The target was a DUF4907 domain-containing protein from Chitinophaga.

Target sequence: MIKITKQRVFMIAGLLLLATILFQGWQRQQSAPAKMAVTGNIRLEPYAIGAGWGYRVYVNDRRFINQDQVPALSGKHVFANRDEAMRVGNLVVEKIRHQELPYVTIAELQALQVSAAVKE

Starting minibinder: NPARITLEIVEEDGELTFRLLREEDGKPDYVFSERFSKEGLSDEEIEELKRRYRELFEEIEAAQ

Here is the predicted structure of the unmutated complex.
């Protein structure tokens, strides 16, 4: 019947539109972080501070980032060793190289096995 | 108890820090952060960073 066929077309079109909207919203949530226009020579440098380590990032020989504590944790934690500082600093550098806004999450610290973020 | 999120922008001792805090049951917890050196940034670059981190915060808030 023509009436039933029209209602099925409208319902299917509505479901497809809703699914498209939800997929686009979900995909937007999974999109890369907001882009940042930083280009040029990028240098990562670990440095000792107190009983631990931090990292510095230079862009075109200007100090861009000076991180003297493990990011994303409450309290003042230094990286336990040079390798931890370099792992997180390399993540930050890669974000800068991909023109992403450089920030570090707790999940990223845990994935990089930064001791201050993975201790039980 | 819905979580409250806050973007904190701190400028101290020549540093510019962005932190996203999440508060549940009166206890704040950090979600992300990064610390920039103002020495290596122009005023224009600093304002662009603030704009970009505010945009990031708004995106995260809308996704809640």

All structures here were predicted, and every statement about binding rests on a computed assessment of those structures, not on measurement.

## Candidate 1: Gly40

The binder mutation Gly40→Ala ranked far worse than the starting design. Gly40 lay in a loop, where its backbone hydrogen-bonded to the target's Arg62 and to the backbone of Arg63. With alanine, the binder could not be placed reliably. The loop may have needed a conformation accessible to glycine, or lacked room for a methyl group.

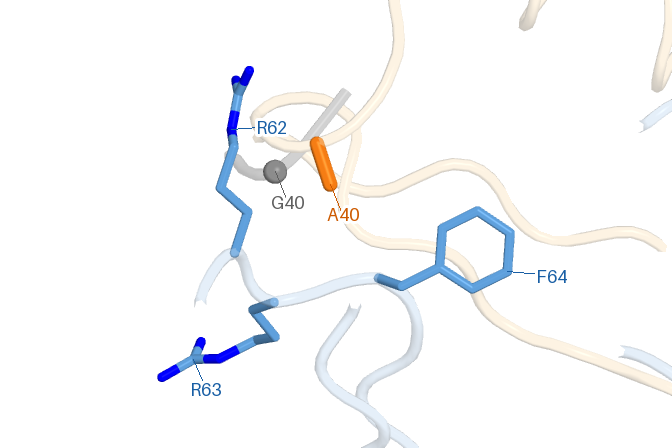
Gly40→Ala near Arg62, Arg63 and Phe64, with the old side chain gray, the new one orange and target residues blue, as in all close-ups. Dashes in these pictures mark polar contacts in a single prediction; the text goes by what most predictions agree on, which may be fewer bonds.

## Candidate 2: Glu34

Glu34→Ala, in the binder's third strand, was predicted to bind worse. The glutamate had hydrogen-bonded to the target's Tyr55 and rested against Ile65 and Pro102, whereas alanine touched Tyr103 instead. The binder shifted, and its Arg35 and Tyr53 lost hydrogen bonds to the backbones of target Asn66 and Pro102, respectively. The longer, polar side chain probably helped to position the strand.

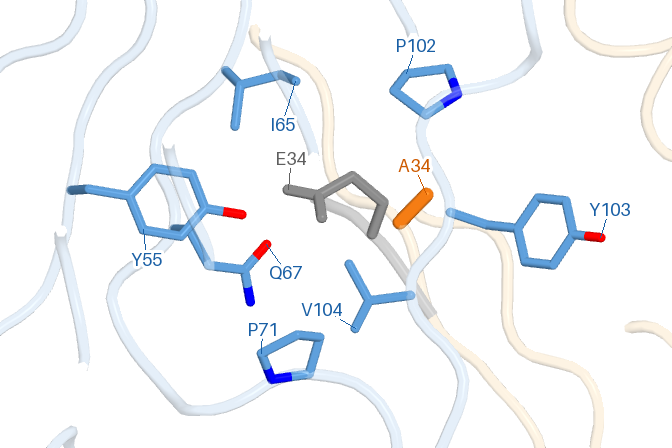
Glu34→Ala among the target's Tyr55, Ile65, Pro102 and Tyr103.

## Candidate 3: Ser37

Further along that strand, Ser37→Glu made the binder far less likely to bind, by the model. Serine had contacted the target's Arg63 while pairing its backbone with Phe64. Although a glutamate might be expected to complement the arginine, no dependable complex emerged, perhaps because the site suited a smaller residue.

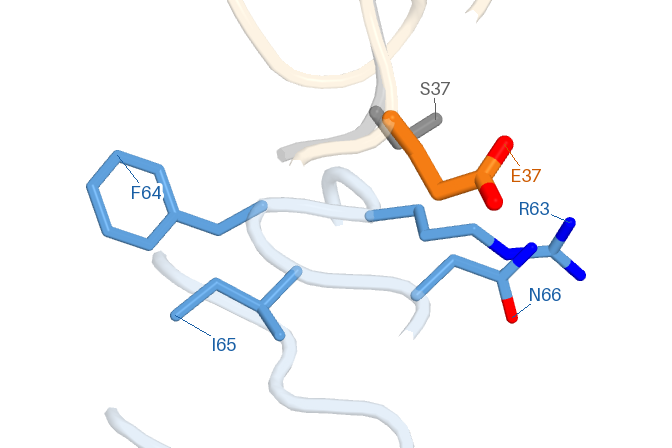
Ser37→Glu, laid onto the earlier design's pose, beside target residues Arg63 to Asn66.

## Candidate 4: Leu49

Leu49→Met ranked far lower than the current lead, which was still the starting design. From the binder's first helix, leucine had made a nonpolar contact with the target's Met36. Methionine is also hydrophobic, yet the binder's placement became uncertain, suggesting that side-chain shape mattered.

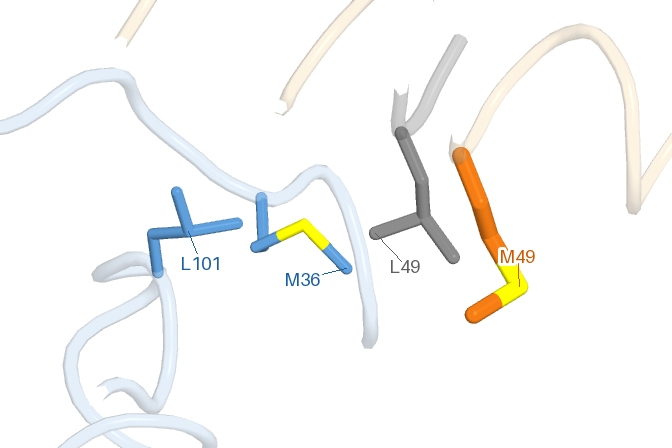
Leu49→Met with the target's Met36 and Leu101.

## Candidate 5: Arg52

The charge reversal Arg52→Glu, in the same helix, was predicted to be severely damaging. Arginine had hydrogen-bonded to the backbone of target Lys35 and lain against Lys35, Met36 and Leu101. The variant had no trustworthy docking arrangement, plausibly because glutamate is shorter and cannot donate a hydrogen bond to a backbone carbonyl.

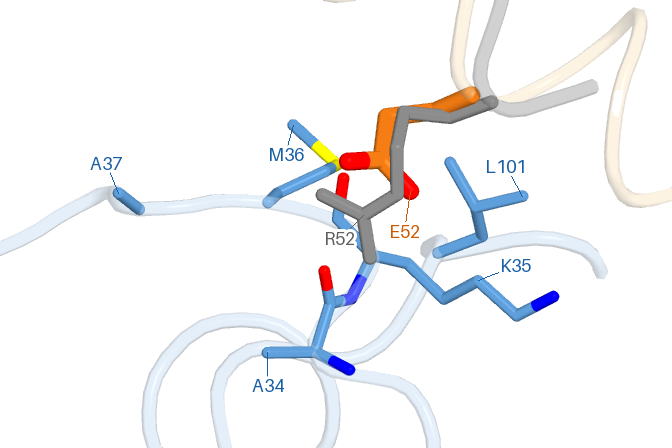
Arg52→Glu near the target's Lys35, Met36 and Leu101.

## Candidate 6: Arg52

A hydrophobic replacement, Arg52→Ile, also ranked far worse. Isoleucine could in principle meet the target's Met36 and Leu101, but it has neither arginine's reach nor a polar group for the Lys35 backbone. The complex was again unresolved, so a nonpolar surface alone appeared insufficient.

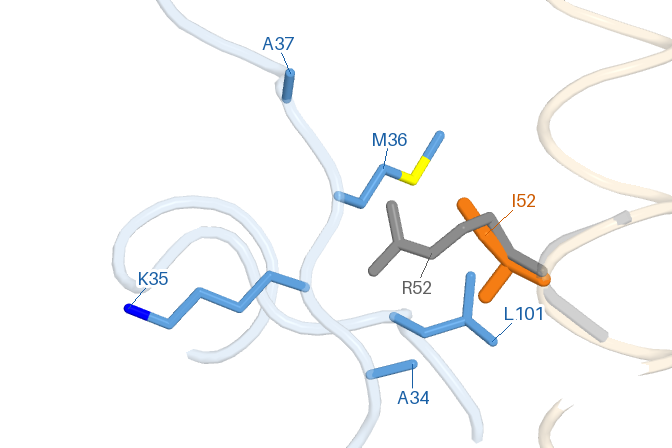
Isoleucine in place of Arg52, superimposed on the earlier pose beside the target's Lys35, Met36 and Leu101.

## Candidate 7: Glu15

With Glu15→Trp, in its second strand, the binder was predicted to bind far worse. Glutamate had lain against the target's Asn66 and hydrogen-bonded to it. The model found no convincing position for the variant, possibly because the bulky indole could not reproduce that polar contact.

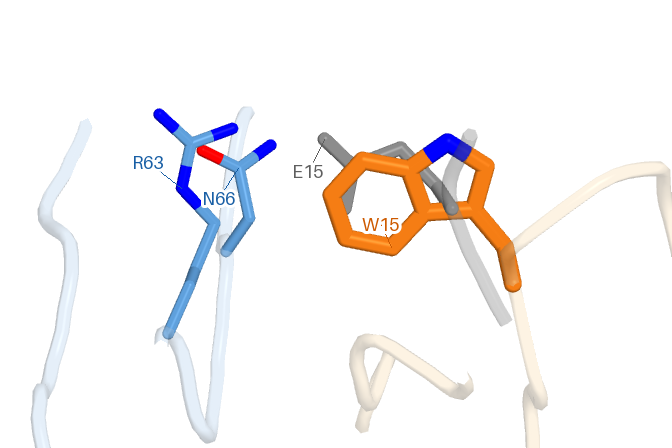
Glu15→Trp next to the target's Arg63 and Asn66.

## Candidate 8: Leu49

Leu49→Phe left the binder far less likely to bind, by the model. An aromatic ring replaced the leucine that had met the target's Met36, and the binding geometry became doubtful. Together with the methionine result, this pointed to a fit that hydrophobicity alone could not supply.

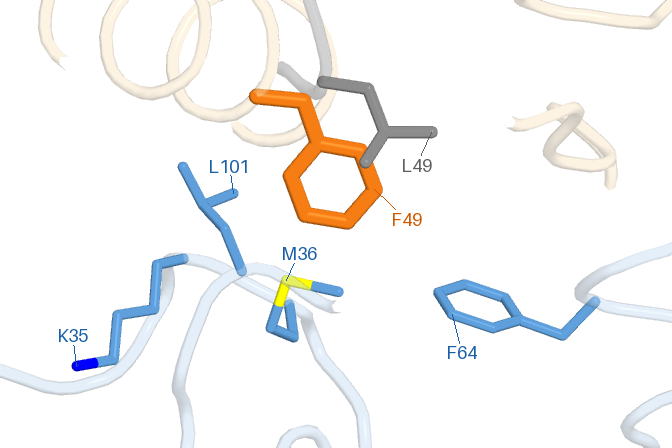
Leu49→Phe amid the target's Lys35, Met36, Phe64 and Leu101.

## Candidate 9: Phe36

Phe36→Tyr, in the binder's third strand, ranked far better and became the current lead. Like phenylalanine, tyrosine sat against the target's Phe64, Ile65 and Pro102, and its hydroxyl made no identified hydrogen bond to the target. Nearby, binder Glu34 gained a hydrogen bond to target Gln67 and a contact with Tyr103. Meanwhile, binder Tyr53 lost its bond to the Pro102 backbone, and binder Leu56 lost contact with Leu101. Better seating of Glu34 may have contributed, although these mixed changes did not clearly explain so large a gain.

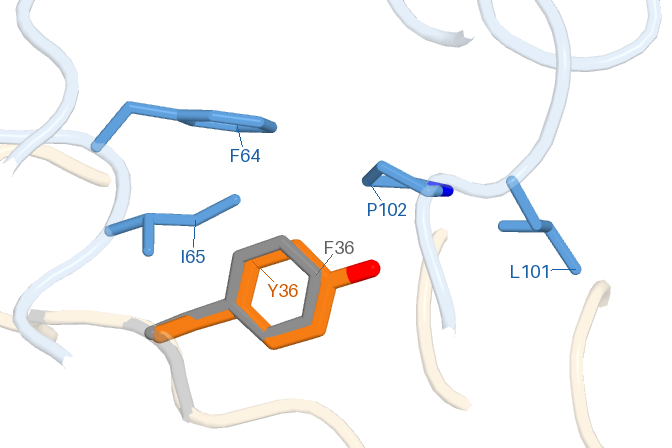
Phe36→Tyr against the target's Phe64, Ile65, Leu101 and Pro102.

## Candidate 10: Ser37

Introduced into the Tyr36 lead, Ser37→Glu ranked far lower. This time a complex was obtained, in which glutamate kept serine's contact with target Arg63 and backbone pairing with Phe64, and added contacts with Phe64 and Asn66. Binder Glu34 also gained a hydrogen bond to the target's Val104 backbone. However, binder Glu15 lost its hydrogen bond to Asn66, Val31 its backbone pairing with Ile106, and Phe32 its contact with Thr105. The larger residue seemed to be accommodated at the expense of the strand's other end.

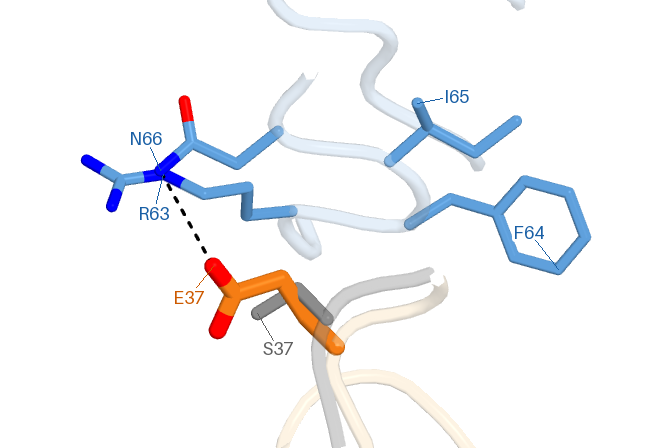
Ser37→Glu alongside the target's Arg63, Phe64, Ile65 and Asn66.

## Candidate 11: Glu34

The binder carrying Glu34→Ile was predicted to bind worse than the current lead. Isoleucine preserved the contacts with the target's Ile65, Pro102 and Tyr103 but gave up the hydrogen bonds to Tyr55 and Gln67. Since alanine had also ranked lower, the carboxylate probably contributed something that nonpolar bulk could not replace.

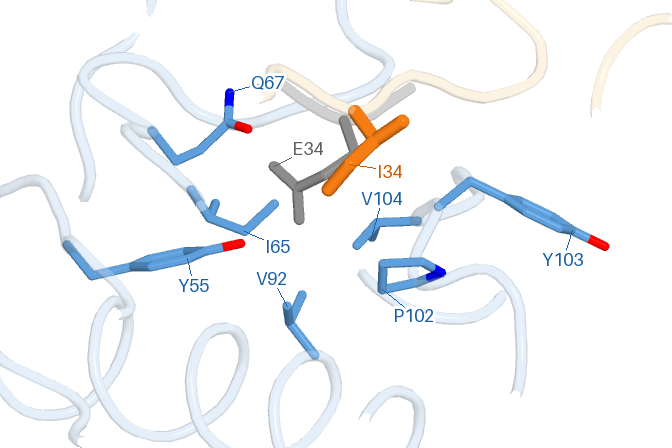
Glu34→Ile surrounded by the target's Tyr55, Ile65, Gln67, Pro102 and Tyr103.

## Candidate 12: Arg52

Arg52→His proved highly damaging in the prediction. In the current lead, arginine hydrogen-bonded to the target's Lys35 backbone and touched Lys35 and Leu101; with histidine, no reliable complex formed. Histidine can donate hydrogen bonds but, like glutamate and isoleucine, is shorter than arginine, so reach was a likely requirement.

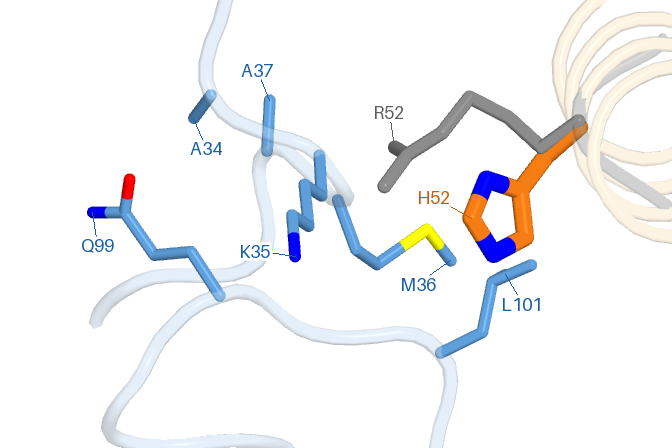
Arg52→His overlaid on the earlier pose, near the target's Ala34, Lys35, Met36 and Leu101.

## Candidate 13: Tyr30

Tyr30→Pro, in the binder's third strand, was predicted to be advantageous, and it joined Tyr36 in the current lead. Proline touched the same target loop residues as tyrosine had: Ala72, Leu73 and Ser74. The contacts therefore did not explain the gain. Proline's compact ring may have fitted the loop better or usefully restrained the binder's backbone.

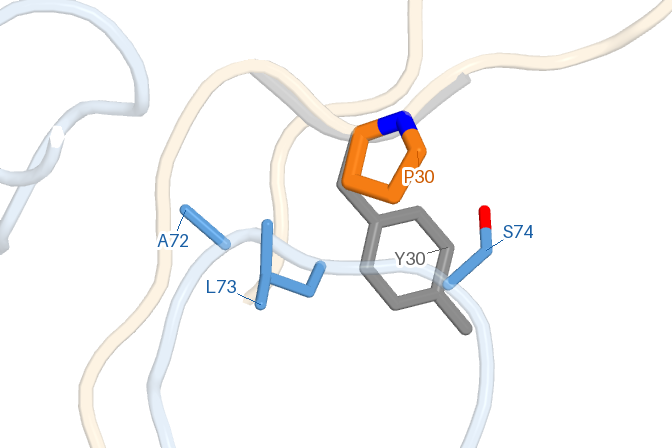
Tyr30→Pro facing the target's Ala72, Leu73 and Ser74.

## Candidate 14: Ser37

With Pro30 and Tyr36 both present, Ser37→Glu again ranked far worse. Glutamate retained serine's contacts with target Arg63 and Phe64, and binder Arg52 gained a hydrogen bond to the target's Gln99 backbone. Against this, binder Glu15 and Glu34 lost contacts with Asn66 and Tyr55, respectively, and Arg35 lost its backbone pairing with Asn66. The details varied between backgrounds, but glutamate here consistently appeared to unsettle the wider interface.

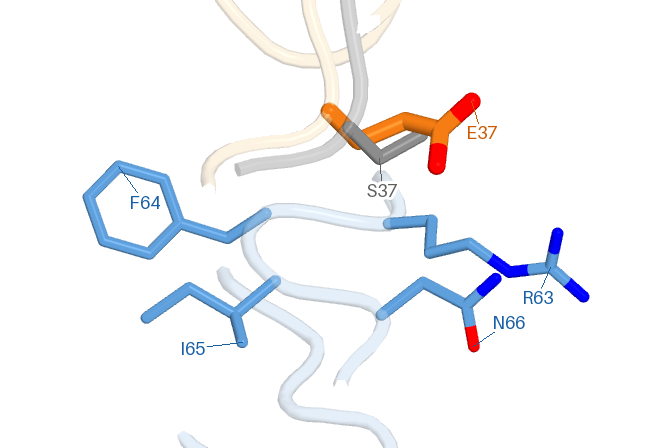
Ser37→Glu beside the target strand running from Arg63 to Asn66.

## Candidate 15: Arg35

By the model, Arg35→Ile made binding far less likely. This third-strand arginine had paired its backbone with the target's Asn66 and formed a salt bridge with Asp68. Isoleucine generally suits strands, but the variant could not be docked with confidence, which suggested that the charge pair mattered.

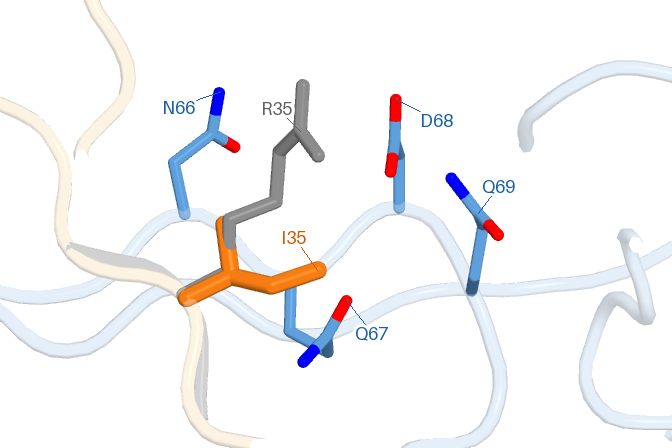
Arg35→Ile, placed on the earlier pose, with the target's Asn66, Gln67, Asp68 and Gln69.

## Candidate 16: Leu41

The binder loop mutation Leu41→Glu ranked far below the current lead. Leucine had rested against the target's Phe64, and its replacement left the binder without a well-defined position. A carboxylate was presumably a poor partner for that aromatic surface, despite the arginines nearby on the target.

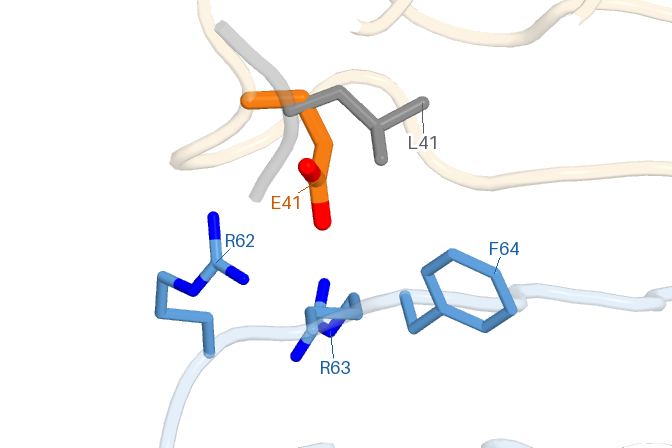
Leu41→Glu mapped onto the earlier pose, by the target's Arg62, Arg63 and Phe64.

## Candidate 17: Leu49

The isomeric substitution Leu49→Ile was predicted to bind far worse. Leucine's contact with the target's Met36 gave way to an uncertain complex, as it had with methionine and phenylalanine. Leucine's particular shape probably mattered, whether against the target or within the binder's own fold.

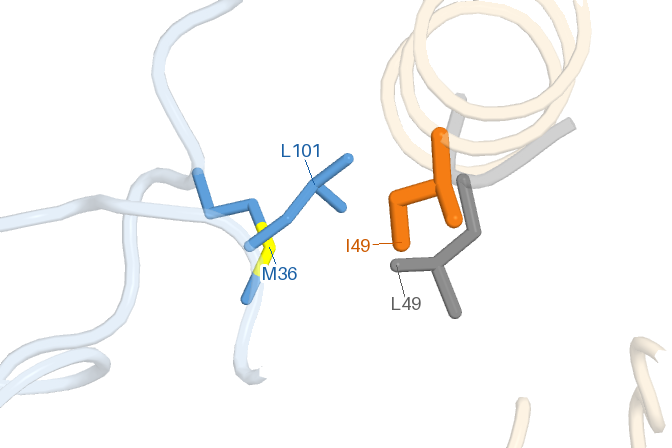
Leu49→Ile close to the target's Met36 and Leu101.

## The resulting design

The best design overall carried Phe36→Tyr and Tyr30→Pro. It ranked far higher than the start, and its interface was predicted with confidence.

Final sequence: NPARITLEIVEEDGELTFRLLREEDGKPDPVFSERYSKEGLSDEEIEELKRRYRELFEEIEAAQ

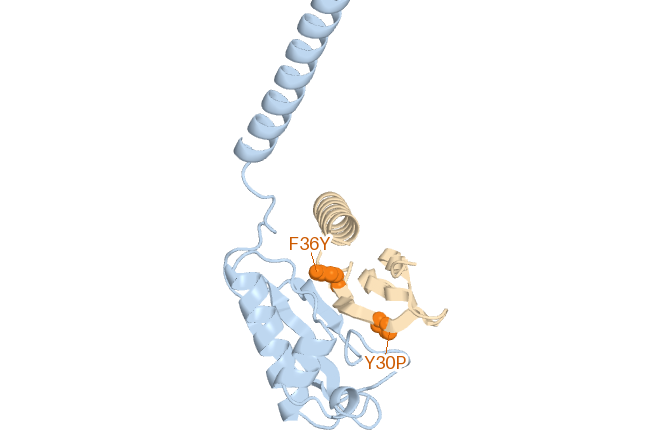
The whole final complex, with the target pale blue, the binder pale orange and the mutated side chains, Pro30 and Tyr36, as orange spheres.

The predictions favored a binder built around a strand whose Val31, Ser33, Arg35 and Ser37 paired through their backbones with the target's Ile106, Val104, Asn66 and Phe64, respectively. On that strand, they preferred proline at position 30 against the target's Ala72–Ser74 loop, and tyrosine at 36 against Phe64, Ile65 and Pro102. They also favored glutamate at 34 for hydrogen bonds to target Tyr55 and Gln67, arginine at 35 opposite Asp68, and a small serine at 37.

Around the strand, the model favored binder Glu15 beside target Asn66, Gly40 in the loop meeting Arg62 and Arg63, and Leu41 against Phe64. In the helix, it favored leucine specifically at 49, against target Met36, and a long arginine at 52, reaching the backbones of Ala34 and Lys35. Binder Phe32, Tyr53 and Leu56 covered target Tyr103, and binder Glu45 formed a salt bridge with Arg62, but these positions were not varied.

The predictions argued against nonpolar replacements for binder Glu15, Glu34 or Arg35, glutamate at 37 or 41, shorter residues at 52, and even conservative changes to Gly40 or Leu49.